The target was an EthD domain-containing protein from Nocardia.

Target sequence: MHLIVFSSPRAGMDEEYNTWYTEVHIPDMLEIPGVKSCTRLRAQPVGGQPPEFAYQADYDIDGDAGAVLKEIKDRSTDGRIRLSPSIDPAAMKVTVWESL

Starting nanobody sequence: QVQLVESGGGLVQAGGSLRLSCAASGFDNYNDRIAWFRRAPGKEREFVAYINVWLGYTEYTDSVKGRFTISRDHAKNTVSLQMNSLRPEDTAVYYCAKNEDARSDDYPYWGQGTRVTVSA

Backbone model:
């Protein structure tokens, strides 16, 4: 299973956003049971169109994605997943994928 | 079937506080966002605040920053708007709206509204 999260920083905040994502957010996510690893990707324009989201995080999930999503909700609520003001909250999308 | 019901409106003097609540039938989509909008008499509806219900990220219009706080309660399926230091210009009907589409500012689901009146 893969949990793929698309997001973008607020204008001009890429450096703070990427530092937080790599050094704070991913470590918090990896503490969740079943989250094995994360690969981060930066969007590249195709055909001159700006991408809908600037970045994605691809989490490799062992087991039930629903259980991981519940942990994300709980840990975001209680502060075990630390939030950042550098992210554009209107530019976030959570998607779930199964391996073929 | 999304159902949104606002409550907590009323009459309050300037400088006072009110807490609005938005009750929903459920926050089942991991991309769910709840927003408050308001419409003052004779004006267009304007954005006030929103929250990403699952992740807790928030945003506020500039005129309410530092005075209003949006929060969530997953156990009760509610989103609240705490309004402090109220001003007469905050007088409006306040609406709760729900959106599941990232990058869209179109909100397909709306409550009926709750009236807030702030007297001088």
């Amino acid at each position: 299973m893969h949990l793929i999260v698309f997001s973008s920083p607020r204008a001009g905040m890429d450096e703070e956003y990427n530092t937080w994502y790599t050094e704070v957010h991913i470590p918090d996510m990896l503490e969740i049971p079943g989250v094995k690893s994360c690969t981060r990707l930066r969007a590249q324009p195709v055909g001159g169109q700006p991408p809908e989201f600037a970045y994605q995080a691809d989490y490799d999930i062992d087991g039930d994605a629903g259980a991981v999503l519940k942990e994300i909700k709980d840990r975001s609520t209680d502060g075990r997943i630390r939030l950042s003001p550098s992210i554009d909250p209107a530019a976030m999308k959570v998607t779930v994928w199964e391996s073929l | 079937q999304v159902q949104l019901v606002e409550s907590g409106g009323g009459l309050v003097q300037a400088g006072g506080s009110l807490r609005l609540s938005c009750a929903a039938s459920g926050f089942d989509n991991y991309n769910d966002r709840i927003a408050w909008f308001r419409r003052a008499p004779g004006k267009e509806r304007e954005f006030v605040a929103y929250i990403n219900v699952w992740l807790g990220y928030t945003e506020y219009t500039d005129s309410v920053k530092g005075r209003f706080t949006i929060s969530r309660d997953h156990a009760k399926n509610t989103v609240s708007l705490q309004m402090n230091s109220l001003r007469p210009e905050d007088t409006a009907v306040y609406y709760c709206a729900k959106n599941e589409d990232a990058r869209s500012d179109d909100y397909p689901y709306w409550g009926q509204g709750t009236r807030v009146t702030v007297s001088a």

All structures and outcomes described here came from prediction rather than measurement.

Introducing R33E into the binder (numbered sequentially along the chain) sharply lowered its predicted affinity. R33, in CDR1, had hydrogen-bonded to the backbone of target A90, and the mutant could not be docked with confidence. Arginine can donate a hydrogen bond to a backbone carbonyl and glutamate cannot, which, together with the charge reversal, may explain the loss.

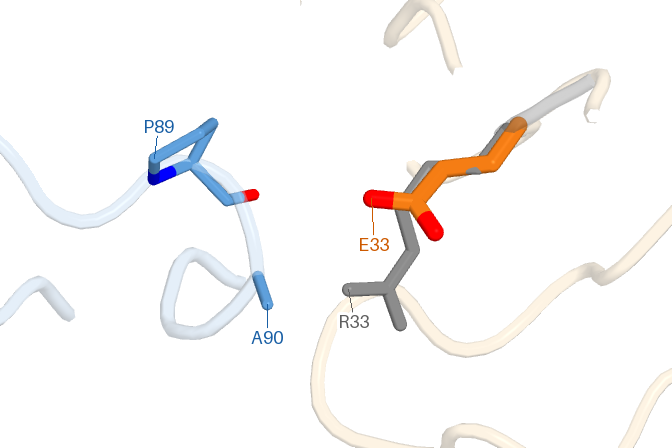
R33E beside target P89 and A90, with the old side chain gray, the new one orange and target residues blue. These views use one predicted model apiece and draw its polar contacts as dashes; the discussion ignores those that don't recur across predictions.

In modelled binding, the Y57E mutant was severely impaired. Y57, in CDR2, had rested against target L83, I87 and M92, and no reliable arrangement emerged with glutamate. This nonpolar patch probably offered a charged group little compensation for giving up its surrounding water.

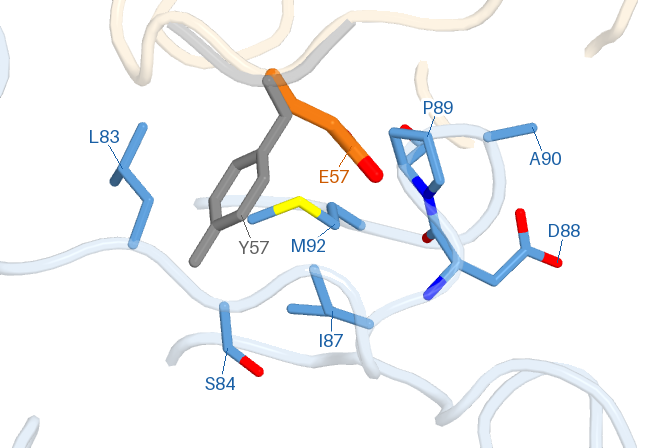
Y57E near target L83, I87 and M92.

Following R33F, N52Q and R103W, the binder was expected to bind far less tightly. R33 had bonded to the target's A90 backbone, N52 in CDR2 had lacked a steady partner, and R103 in CDR3 had lain against target E52, F53 and A91. The mutant's placement was uncertain, and the effects of its edits could not be separated.

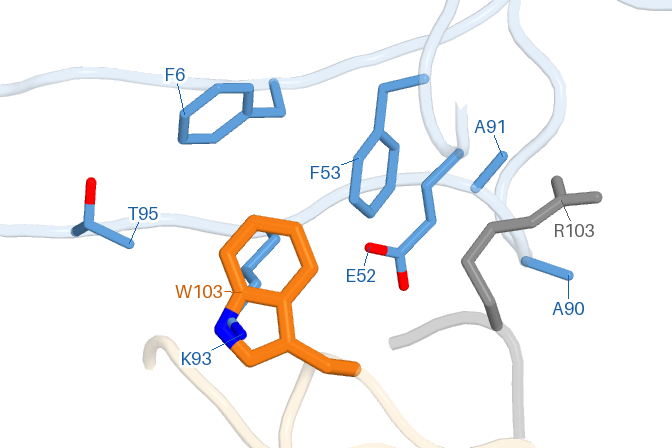
R103W near target E52, F53 and A91.

Calculations indicated that G56M, Y57F and R103H together strongly disfavored complex formation. G56, in CDR2, had only grazed target L83. The edits added bulk there, removed the neighboring tyrosine's hydroxyl and shortened the side chain facing target E52 and F53. Without a dependable structure, no single cause could be assigned.

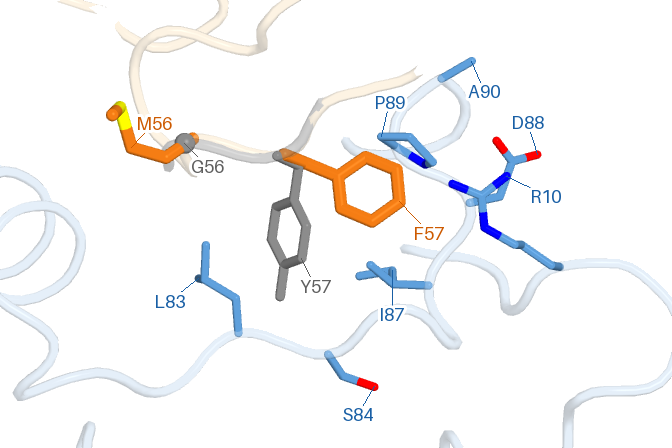
Y57F and G56M near target L83, I87 and P89.

Due to E59Y, the predicted interaction was undermined. E59, in CDR2, had formed a salt bridge with target R10. The mutant's contacts were unclear, but a neutral tyrosine cannot supply that charge pairing, a likely reason for the decline.

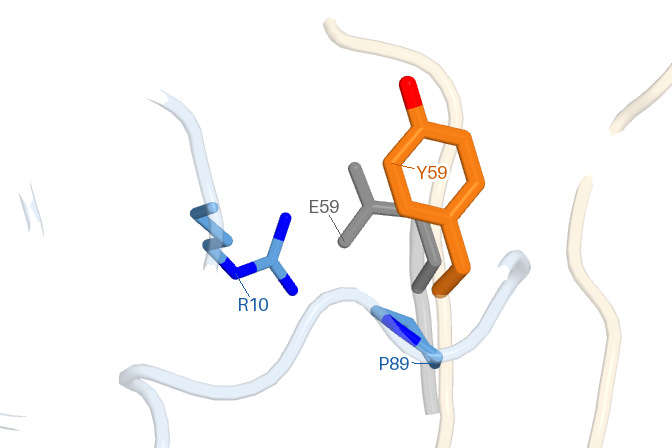
E59Y beside target R10 and P89.

Evaluating N31S computationally suggested poorer binding. N31, in CDR1, had touched target K93 and V94 and hydrogen-bonded to the V94 backbone. Serine is also polar but shorter, and it may have filled this site less well, although the model did not settle where the mutant sat.

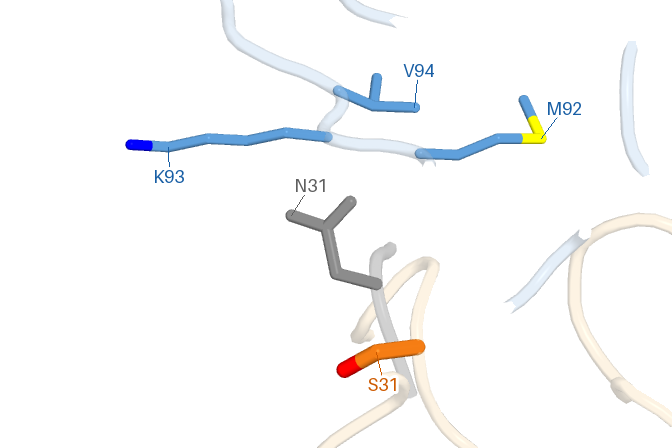
N31S beside target M92, K93 and V94.

Introducing Y30F, N31F and A102P greatly reduced the computed affinity. Y30, in CDR1, had contacted target L69 and V94, N31 had bonded to the V94 backbone, and A102, in CDR3, had met target F53 and K93. No trustworthy complex resulted. A bulky ring at position 31 or a loop constrained by proline could each have contributed.

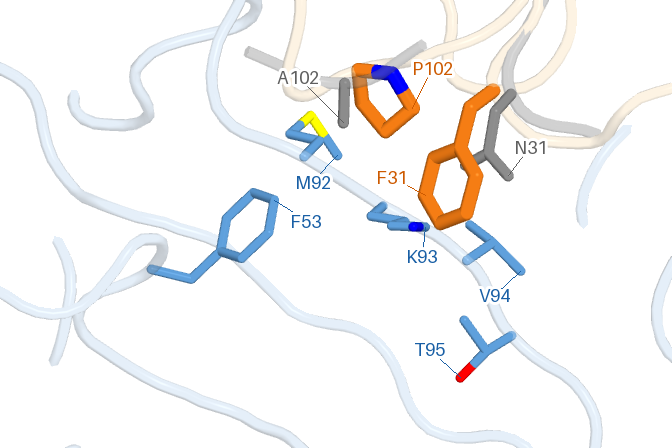
N31F and A102P near target F53, K93 and V94.

The mutant combining R33E and Y57F was heavily impaired in predicted binding. It altered the binder's contacts with both the A90 backbone and the target's nonpolar patch, and its orientation remained unresolved. Because R33E alone had been very damaging, the result said little about the tyrosine hydroxyl.

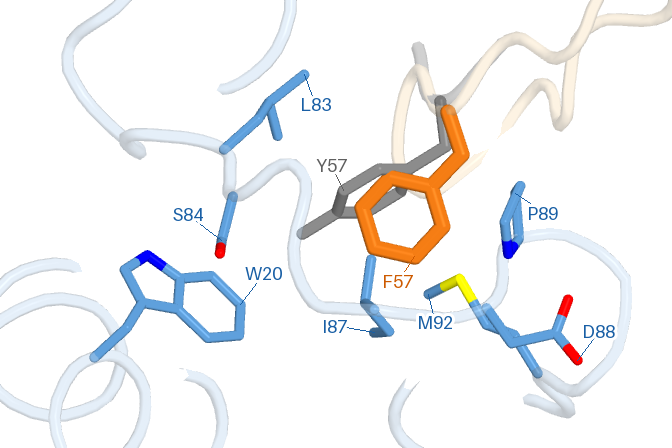
Y57F near target L83, I87 and M92.

Following R103T, the binder was predicted to hold the target more tightly. Arginine had spanned target E52, F53 and A91, whereas threonine lay against E52 alone. The contacts did not explain the gain, though a short side chain may cost less to immobilize than a long, flexible one. This mutant replaced the starting design as the current lead.

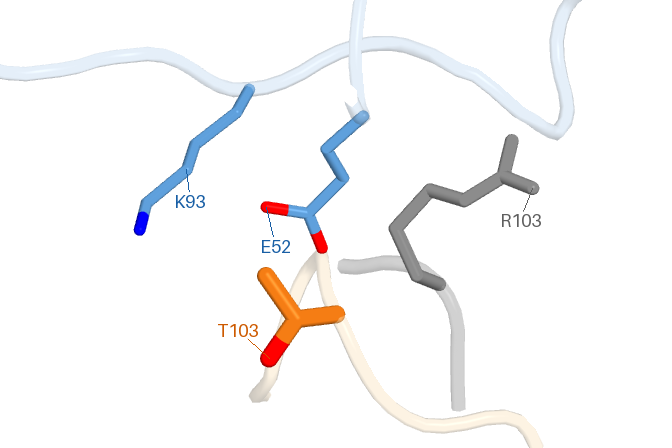
R103T beside target E52 and K93.

Calculations indicated that N31F, made on the current lead, strongly disfavored the complex. N31 still touched target V94 and bonded to its backbone in the lead, but the mutant had no well-defined binding mode. A large nonpolar ring probably suited this close polar contact poorly.

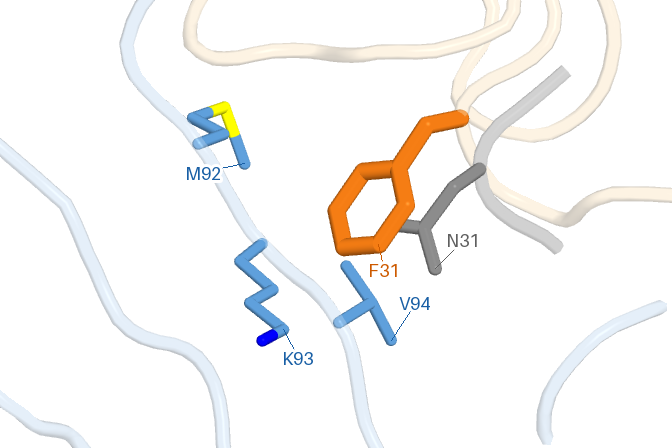
N31F beside target M92, K93 and V94.

Due to Y57R and E59D, the modelled interaction was badly undermined. Y57 had covered target L83, I87, P89 and M92, while E59 had paired with target R10. Arginine introduced charge at a hydrophobic contact, and aspartate kept the negative charge but shortened its reach. Either could have mattered, and the new geometry was too uncertain to tell.

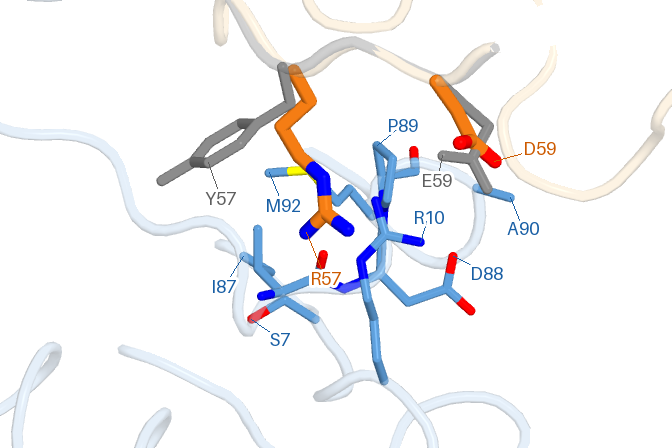
Y57R and E59D near target R10, I87, P89 and M92.

Modelling N31W suggested much poorer binding. The largest aromatic side chain replaced the small amide next to target V94, and no convincing fit was found. As with phenylalanine, crowding and disruption of the backbone hydrogen bond were plausible causes.

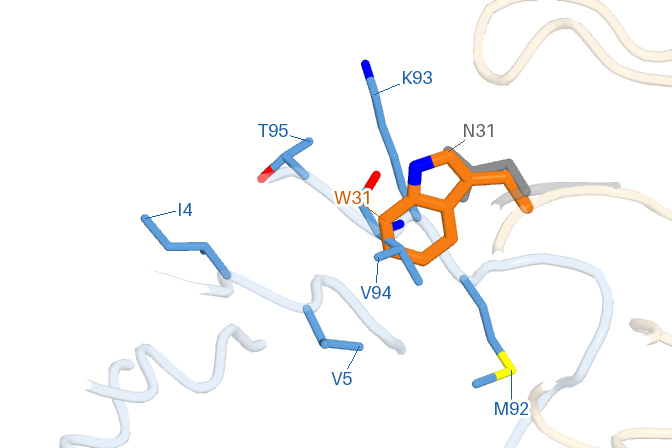
N31W near target M92, K93, V94 and T95.

Introducing N52T and A102M raised the predicted affinity. Binder T52 just brushed target P89, where asparagine had made no lasting contact, and M102 lay against target M92, whereas alanine had met K93. Methionine's flexible, nonpolar chain is well suited to such a neighbor.

The interface also shifted elsewhere. Binder W54, in CDR2, gained contacts with target L3 and I72 and a hydrogen bond to the L69 backbone. Binder Y50 lost its bond to the backbone of target P89, and binder L55 loosened from target M92 and V94. Neither edit could be credited alone, and both joined R103T in the current lead.

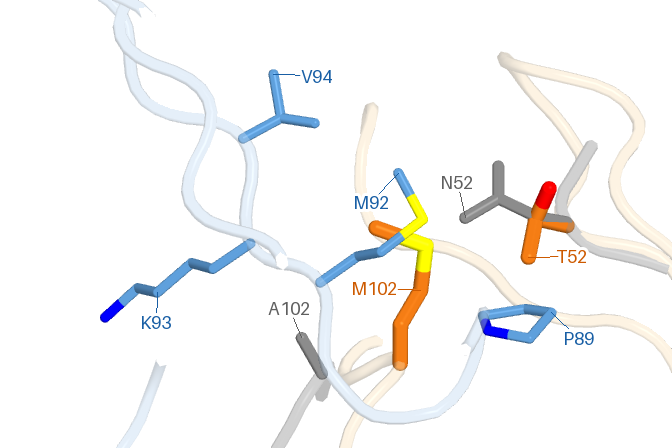
A102M and N52T near target P89, M92 and K93.

In computed binding, the L55F mutant was improved. L55, in CDR2, had only skimmed target I72, S76, L83, M92 and V94, whereas phenylalanine settled against H25, I72 and M92. The larger ring appeared to fill a mostly nonpolar space that leucine had occupied loosely. L55F was carried forward.

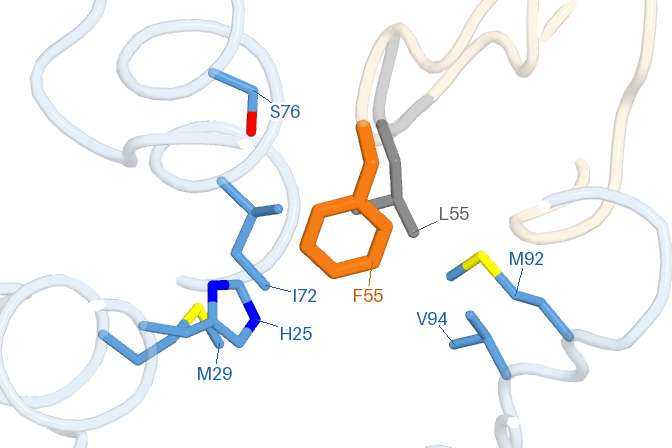
L55F among target H25, I72 and M92.

Following G56L, the binder was expected to bind much more weakly than the current lead. Glycine had sat at the edge of target L83, and the mutant could not be positioned reliably. There may have been no room for a side chain, or the loop may have needed a backbone conformation that glycine adopts most easily.

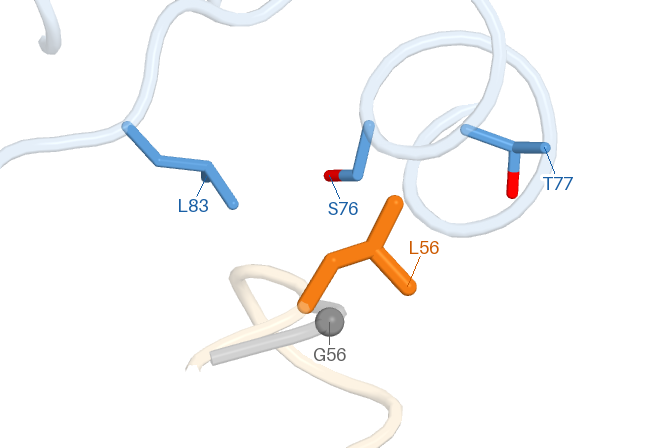
G56L near target S76, T77 and L83.

Calculations indicated that N31L weighed heavily against complex formation. The lead's hydrogen bond and packing at target V94 gave way to an ill-defined complex. Leucine is close to asparagine in size but has no polar group, which suggested that position 31 depended on the amide's chemistry as well as its dimensions.

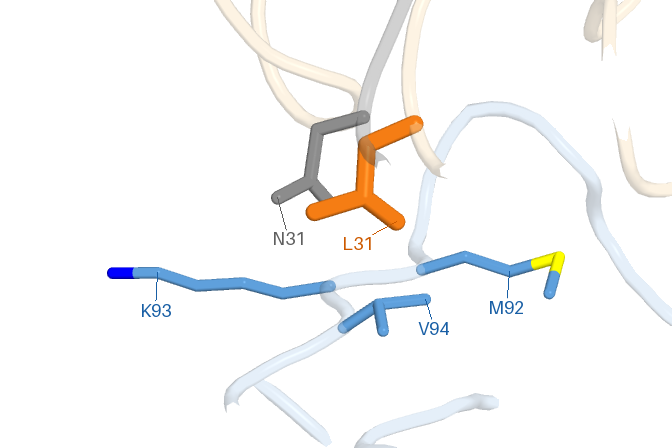
N31L beside target M92, K93 and V94.

Due to Y50M and Y57I, the predicted interaction was greatly weakened. In CDR2, M50 retained the tyrosine's contact with target P89, while I57 kept I87, P89 and M92 but no longer reached L83. New packing of binder T52 against target P89, and of binder F55 against target V94, did not compensate. Broad aromatic rings may have covered this surface better, although the modest contact changes did not fully explain so large a drop.

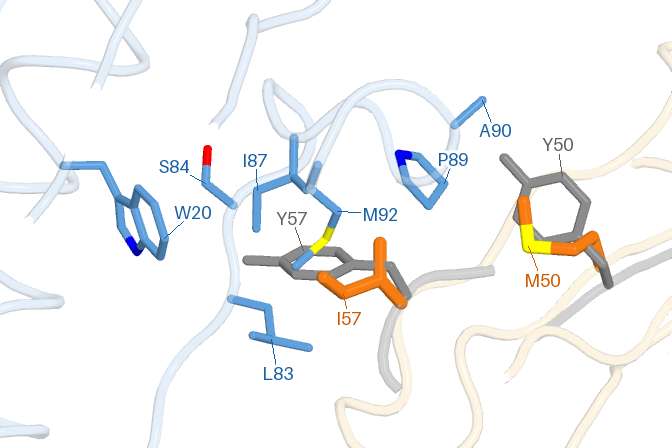
Y57I and Y50M near target L83, I87, P89 and M92.

Modelling Y30I, F55L and T103N together suggested better binding. Binder I30 kept target L69 and V94 and exchanged V96 for I72, placing a branched aliphatic group among similar side chains. Binder N103 kept the contact with target F53 that threonine had by then adopted, and added a hydrogen bond to target E52. The restored L55 again made only glancing contacts.

Elsewhere, binder Y50 gained a hydrogen bond to the backbone of target A90, while framework R72 lost its bonds to target T77 and the K73 backbone. All three edits were kept. Since phenylalanine had outperformed leucine when tested alone, the other two edits may have outweighed a cost at position 55.

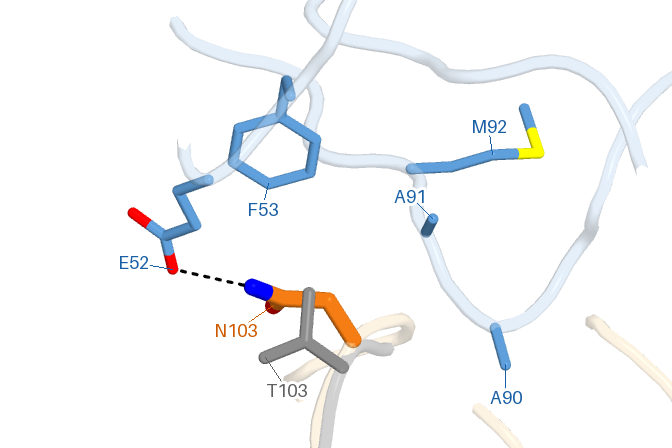
T103N beside target E52 and F53.

This mutant was the best design overall, with a confidently modelled interface and far better predicted binding than the start. It differed from the starting nanobody by Y30I, N52T, A102M and R103N.

Final sequence: QVQLVESGGGLVQAGGSLRLSCAASGFDNINDRIAWFRRAPGKEREFVAYITVWLGYTEYTDSVKGRFTISRDHAKNTVSLQMNSLRPEDTAVYYCAKNEDMNSDDYPYWGQGTRVTVSA

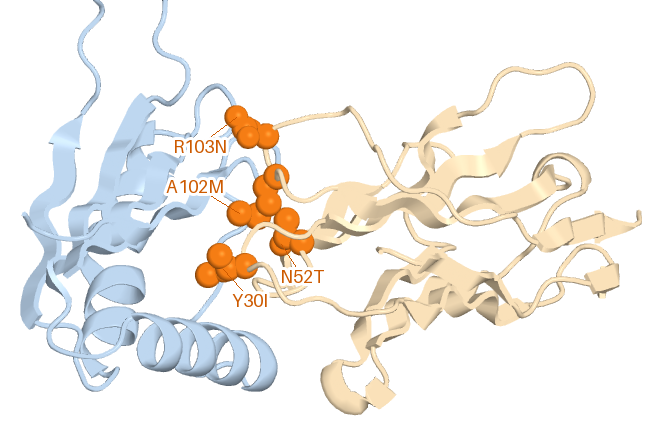
The whole final complex, with the target pale blue, the binder pale orange and side chains that differ from the start as orange spheres.

The predictions favored a binder that covered the target's nonpolar surface while keeping specific polar contacts. Binder I30 and W54 supplied hydrophobic side chains against the target helix around L69, Y50 laid an aromatic ring on target P89, Y57 spanned target L83, I87, P89 and M92, and M102 added a flexible nonpolar contact with M92. The polar preferences were asparagine at binder position 31, facing the V94 backbone, and glutamate at 59, facing R10. A small polar residue was favored over arginine at 103, glycine over leucine at 56, and, in isolation, phenylalanine over leucine at 55. Support for I30, T52, M102 and N103 came only from combined edits.

The predictions argued against shrinking N31 or making it hydrophobic, placing glutamate at 33 or 57, removing the charge at 59, adding bulk at 56, and giving up the aromatic rings at 50 and 57 together.